# Editing a minibinder against (5-formylfuran-3-yl)methyl phosphate synthase

The target is (5-formylfuran-3-yl)methyl phosphate synthase from Methylophilaceae.

Target sequence: MTSLLLSVRNAEETLLALQTQVGIIDFKDPALGALGALPAAQVQALLRLVAGRKLTSATIGDVPMTPDRIVPSALAMAGTGVDMVKVGIFKDGKPLACIQALSGLAQQGVSMVAVLMADQQPDLNQIVAIAQAGFKGVMLDTAVKNRSGLLQHLQMEEIQHFVALGRQYDLMIGLAGELRHQQVLELLPLAPDYIGVRGAASRGQDRISSLDVERIEGLLALLQ

Starting minibinder: SKEEKLEFYKENAKDLLEAIKDLKEEVKESASGPMTPEQKAENAELLATLNNGEEKYEKVLKQ

The two are predicted to dock like this:
């Protein structure tokens, strides 16, 4: 069964998500890019509001792809108590070295999800390294939020290949990237573990606007 | 069913009301110490949200 991952930015949105049947609450600032991080103190306060009722995730932000920047950032977000730390894997810098360096945190019990960017020609062979480093999961997203989403950047065959590789290595599999109602329906047959949304759940389908409970319920109805 | 959905919302509202009350106490306790103007504004906004949620879920439980 596919769960809905919903990105929230504050206490009001967290309470709204908690009233619904979303499976994962994702803490991020939609105004700060695709993986915009909330301050750790804010994540901690929101986690107390969630009080373990749902799975949680948080992003570390658009951190440069060097181990000396990535590892401390992931450790700091893990220290908030969030269930999963989302780490963007970008092409510039040293992404393979970063994946390998994060294995120490995975061995210490930090659950991490690697985020590959569909609009940046992601190297799907990195999924092998991600699995070997001990990550909990892998997901597709888009780095630029310009309403051009996952299916405008990758062919369905490429997304099917991503899902097959993640499954081969027992990774939790997420699909996101400017998904609207129609794209969610097209992706559901792939049976990802979760589909991530923000804009489709927001007023006017504007990701920086406020969340809309009727849109959230409509998206949840698709997953039935 | 409509009855199952209503029972879910009432049970969920009870749990959320408890979480709201717990967090309100934590925020009030932390506010008894020194705070920057930014921390003060953040706490005020958080408390306003929690108060609105408390009122909302208390109404749900009355029905």
């Amino acid at each position: 069964m596919t769960s809905l991952l919903l990105s929230v930015r504050n206490a009001e949105e967290t309470l709204l998500a908690l009233q619904t049947q979303v499976g994962i609450i994702d803490f991020k600032d939609p105004a700060l890019g695709a993986l915009g991080a909330l301050p750790a103190a804010q994540v901690q306060a929101l986690l107390r509001l969630v009080a373990g009722r749902k799975l949680t995730s948080a992003t570390i932000g658009d951190v440069p792809m060097t181990p000396d920047r990535i590892v401390p950032s992931a450790l700091a977000m893990a220290g908030t108590g969030v269930d999963m730390v989302k780490v963007g894997i970008f092409k510039d810098g040293k992404p393979l070295a970063c994946i390998q360096a994060l294995s120490g945190l995975a061995q210490q019990g930090v659950s991490m999800v690697a985020v590959l960017m569909a609009d940046q020609q992601p190297d799907l062979n990195q999924i092998v390294a991600i699995a070997q480093a001990g990550f909990k999961g892998v997901m597709l997203d888009t780095a630029v939020k310009n309403r051009s989403g996952l299916l405008q950047h990758l062919q369905m065959e490429e997304i099917q290949h991503f899902v097959a590789l993640g499954r081969q290595y027992d990774l939790m599999i997420g699909l996101a990237g400017e998904l609207r109602h129609q794209q969610v329906l097209e992706l559901l047959p792939l049976a990802p573990d979760y589909i991530g949304v923000r804009g489709a759940a927001s007023r006017g389908q504007d990701r920086i606007s406020s969340l809309d409970v009727e849109r959230i319920e409509g998206l949840l109805a698709l997953l039935q | 069913s409509k009855e199952e959905k209503l029972e879910f919302y009432k049970e969920n509202a009870k749990d959320l009301l408890e979480a709201i009350k717990d967090l309100k106490e934590e925020v009030k306790e932390s506010a008894s110490g020194p705070m920057t103007p930014e921390q003060k504004a953040e706490n005020a906004e958080l408390l306003a949200t929690l108060n609105n949620g408390e009122e909302k879920y208390e109404k749900v439980l009355k029905q």

The structures and binding effects described here may be plausible, but all are computed and none is measured.

## The helix faces around target L15

The first mutant carries I20H, in the binder's first helix, and is expected to reduce affinity relative to the starting design. In that design, our incumbent, I20 rests against target L15. With histidine in its place, the binder cannot be reliably positioned on the target. A polar imidazole ring is probably a poor substitute for an aliphatic side chain next to a leucine, so I20 stays.

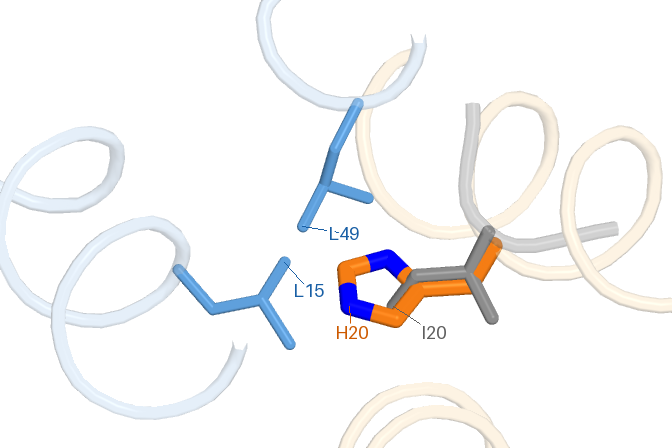
Binder I20H near target L15 and L49, with the mutant laid onto the earlier design's pose, the old side chain in gray, the new one in orange and target residues in blue. Each close-up shows one of several predicted models, with close polar atoms joined by dashes; the discussion ignores those that don't recur across predictions.

Next, L16F in the first helix is combined with L50I in the second, a pair expected to reduce affinity. In the incumbent, binder L16 lies against target L18 and Q19, while binder L50 meets target L49. The mutant has no dependable binding mode. Both edits preserve hydrophobicity but alter shape, which suggests a problem of fit, though we cannot tell which is responsible. Neither is kept.

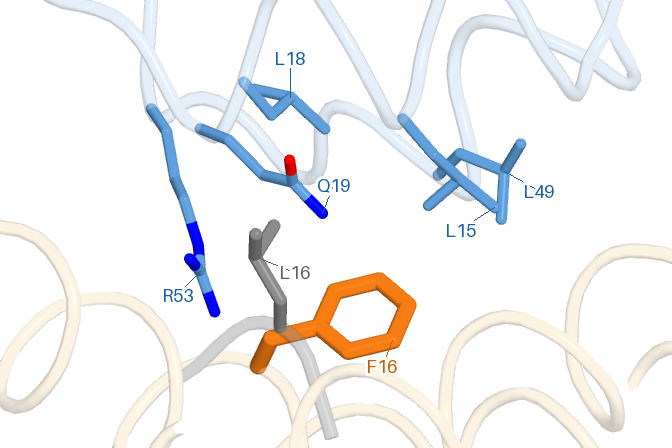
Binder L16F with target L15, L18, Q19, L49 and R53.

L16I, made alone, is also expected to reduce affinity. Again the placement of the binder becomes uncertain, leaving no clear counterpart to the leucine's contacts with target L18 and Q19. Isoleucine has the same atoms as leucine but branches closer to the backbone, where helices accommodate bulk less easily. Position 16 seems to need leucine's particular shape, and the incumbent stands.

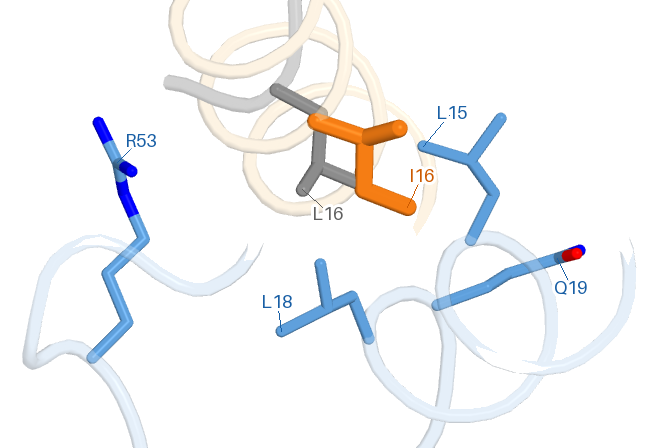
Binder L16I with target L15, L18, Q19 and R53.

With G53F, in the second helix, the edit is expected to enhance affinity. Glycine makes no consistent contact with the target, whereas phenylalanine reaches target E12, L15 and L16. Binder L23 also picks up a contact with target A45. The ring probably covers hydrophobic surface that glycine leaves bare, and replacing a flexible glycine may steady the helix too. This mutant becomes the incumbent.

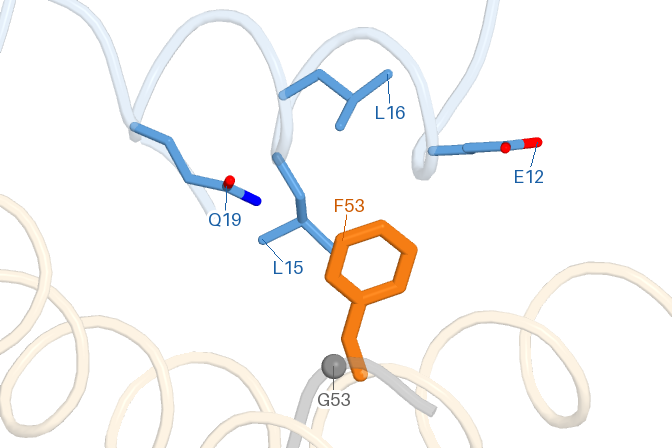
Binder G53F with target E12, L15, L16 and Q19.

## Charges in and around the interface

D15N, in the first helix, is expected to reduce affinity. Binder D15 sits against target R53, and asparagine keeps that contact. The two side chains are nearly the same size, so the likely difference is charge: aspartate can attract the positive arginine even without a defined salt bridge. D15 is retained.

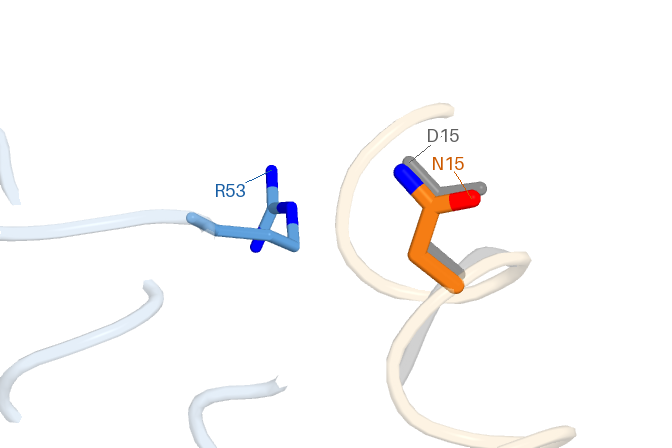
Binder D15N with target R53.

A mutant with K5S, near the start of the first helix, is expected to reduce affinity sharply. Binder K5 has no persistent target partner in the incumbent, yet the serine version yields no trustworthy complex. The contacts do not explain this. Serine's weaker preference for helices or the loss of a positive charge might contribute, and the lysine stays.

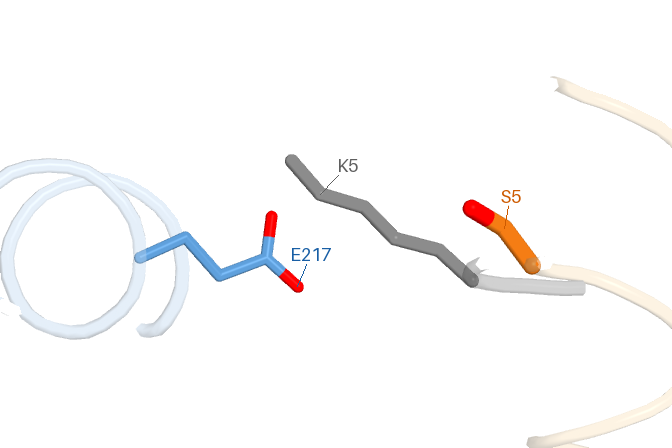
Binder K5S with target E217.

Back in the second helix, F53R is expected to reduce affinity by a wide margin. The phenylalanine lies across target E12, L15 and L16, but with arginine the binder no longer settles into a credible position. Although arginine could in principle pair with E12, it would also bring a charged group up to the leucines. Taken with the glycine comparison, this suggests that the site rewards nonpolar bulk. The incumbent keeps F53.

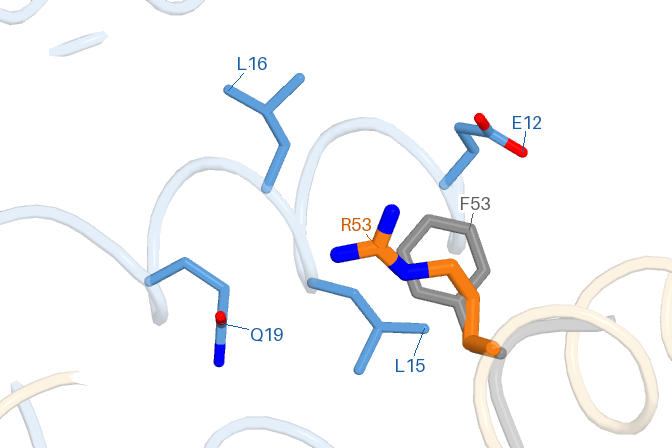
Binder F53R with target E12, L15, L16 and Q19.

Placing A19K in the first helix is expected to reduce affinity. The alanine touches target L49. Lysine instead reaches target A51 and brings its positive charge close to target R53. Binder N12 gains contact with target Q19, including a hydrogen bond, but the lost hydrophobic contact and the repulsion between like charges probably outweigh it. The edit is dropped.

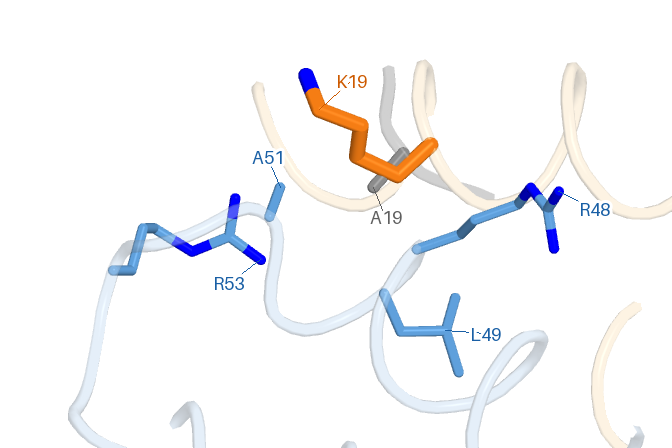
Binder A19K with target R48, L49, A51 and R53.

## Aromatic side chains near target Q19 and Q21

The second-helix edit Y57F is expected to enhance affinity. In the incumbent, tyrosine forms a hydrogen bond with target Q19. Phenylalanine lacks the hydroxyl and simply leans its ring against that glutamine. An interfacial hydrogen bond has to repay the cost of taking both partners out of water, and this one may not do so. The F57 mutant takes over as incumbent.

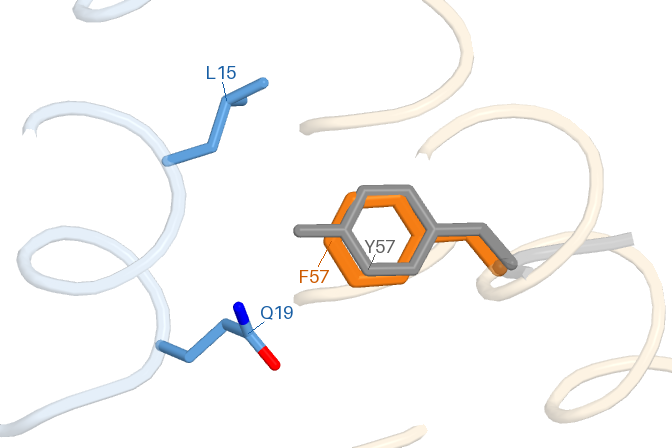
Binder Y57F with target L15 and Q19.

F8Y in the first helix and V60L in the second are together expected to enhance affinity. Binder F8 contacts target Q21. Tyrosine keeps that contact, extends it to target T20, and forms hydrogen bonds with the T20 backbone and with target K54. Neither valine nor leucine at position 60 regularly touches the target. Elsewhere, binder K5 forms a salt bridge with target E217, and binder Y9 meets target Q19.

The new hydroxyl is an appealing explanation, since a target loop offers it polar partners. However, leucine also suits a helix better than valine does, and no mutant separates the two edits. Both pass into the new incumbent.

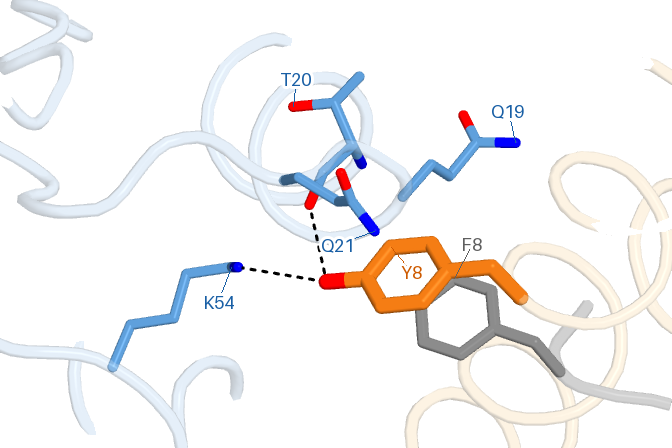
Binder F8Y with target Q19, T20, Q21 and K54.

## The surface around target A45 and L49

L46I, in the second helix, is expected to reduce affinity greatly. The leucine only grazes target A11, and the isoleucine only grazes target A45. The more telling changes are distant: binder K5 loses its close contact with target E217, binder D15 with target R53, and binder A19 with target L49, while binder L16 now meets target R53. This pattern suggests that the branched side chain disturbs how the binder's helices sit together or on the target. L46 stays.

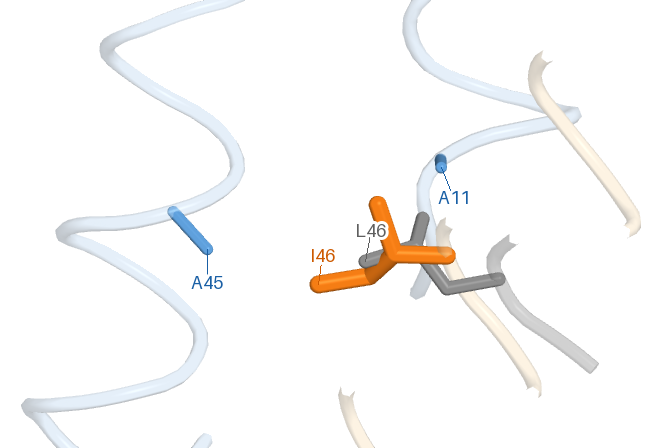
Binder L46I with target A11 and A45.

For L23Q, in the first helix, the change is expected to reduce affinity. Leucine lies against target R48 and L49. Glutamine keeps the L49 contact and donates a hydrogen bond to the backbone of target A45, but it gives up R48, and binder A19 loses touch with target L49. The new bond apparently cannot make up for the lost nonpolar packing, so the incumbent is unchanged.

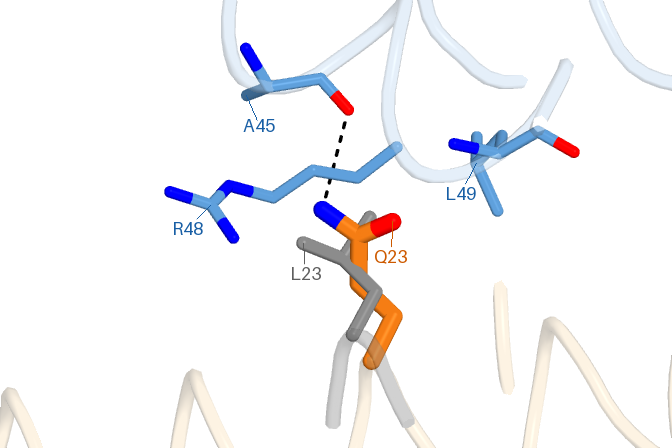
Binder L23Q with target A45, R48 and L49.

L23V at the same position is likewise expected to reduce affinity. Valine touches target R48 and L49 just as leucine does, so the identity of the partners does not account for the difference. Being shorter and less suited to a helix, valine may fill the space less well. Together, the glutamine and valine mutants suggest that position 23 needs both hydrophobicity and reach. Leucine remains.

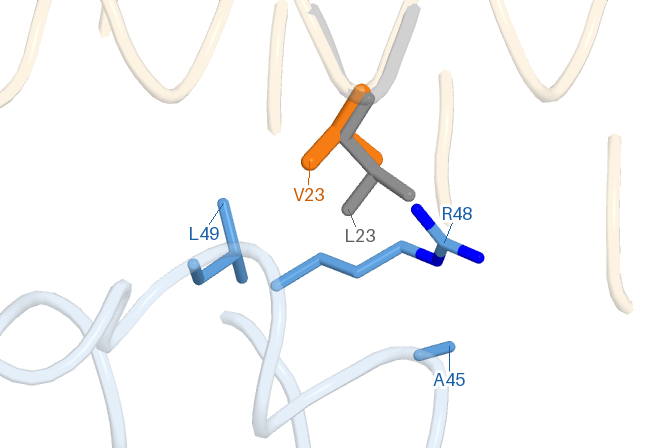
Binder L23V with target A45, R48 and L49.

One turn earlier in that helix, A19P is expected to enhance affinity. Proline preserves alanine's contact with target L49, and further contacts appear between binder N12 and target Q19, binder L16 and target L15, and binder L23 and target A45. Proline usually disrupts helices because it has no backbone NH to donate a hydrogen bond. Here it may impose a small bend that seats the neighbouring side chains better. Like alanine and unlike lysine, it is also compact and uncharged. This mutant is the new incumbent.

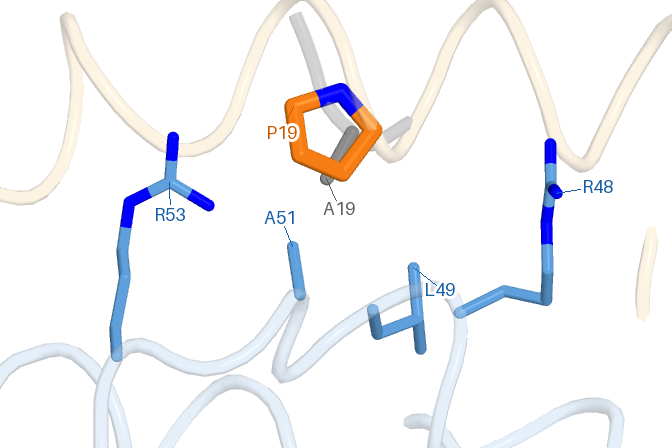
Binder A19P with target R48, L49, A51 and R53.

## The backbone at target L18 and Q19

Combining N12V in the first helix with F57Y in the second is expected to reduce affinity. Binder N12 forms hydrogen bonds with the backbone of target L18 and Q19. Valine still touches Q19, but its side chain cannot make such bonds. Tyrosine at position 57 keeps the ring contact with target Q19 and restores the hydrogen bond to it. Binder Y8 gains contact with target Q19, while binder Y9 parts from target Q19 and E217, and binder L16 from target L15.

Losing the backbone bonds is a plausible cost, but tyrosine at 57 has already fared worse than phenylalanine in an earlier background. Either edit or both could be responsible, and neither is kept.

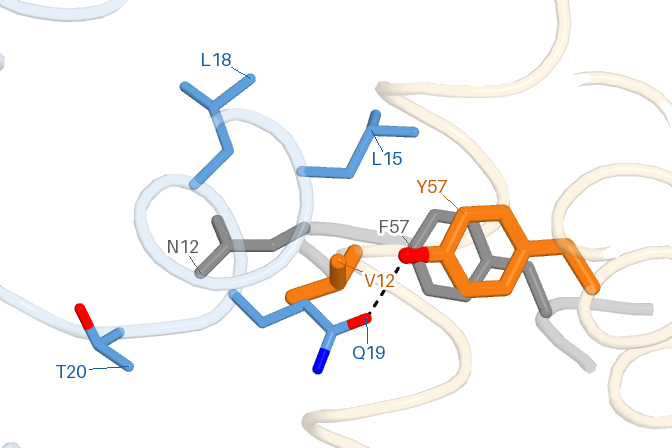
Binder N12V and F57Y with target L15, L18, Q19 and T20.

## What the predictions favor

The best design overall carries F8Y, A19P, G53F, Y57F and V60L. Its interface is modelled with confidence, and its predicted affinity is far higher than that of the starting design.

Best design: SKEEKLEYYKENAKDLLEPIKDLKEEVKESASGPMTPEQKAENAELLATLNNFEEKFEKLLKQ

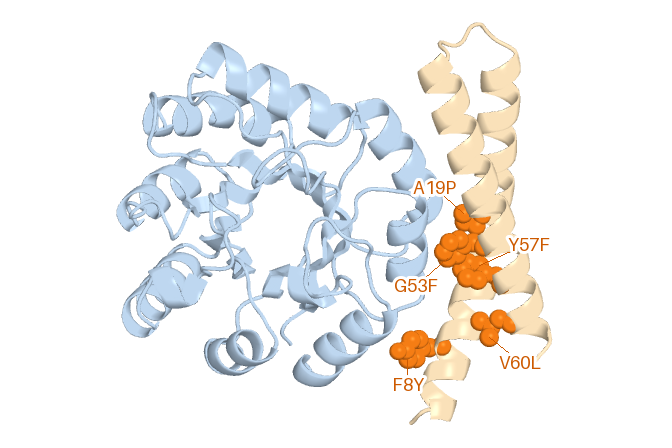
The whole final complex, with the target in pale blue, the binder in pale orange and the side chains that differ from the start as orange spheres.

The predictions favor a hydrophobic centre of closely fitted side chains. Binder L16, I20 and F53 gather around target L15, with F53 also covering target E12 and L16. Binder P19, L23 and L50 surround target L49. Leucine is preferred at positions 16 and 23, a large nonpolar ring at 53, and a compact, uncharged residue at 19. At 57, phenylalanine is favored over tyrosine against target Q19.

Around that centre, the modelled interface uses polar groups with specific partners. Binder N12 bonds to the backbone of target L18 and Q19, acidic D15 sits by target R53, and binder Y9 bonds to target E217. Binder Y8 lies against target T20 and Q21, although its benefit is seen only together with L60. Binder E26 forms a salt bridge with target R48, and binder T49 rests on target A11 and E12, but no mutant tests these two positions.

The predictions argue against polar or charged replacements at binder positions 20, 23 and 53, a positive charge at 19 beside target R53, and removing the negative charge at 15. They also disfavor exchanging leucine for a β-branched residue at 16, 23 or 46. Binder K5 and L46 are worth preserving even though they have little direct contact with the target in the best design, since editing either brings a large predicted loss of affinity.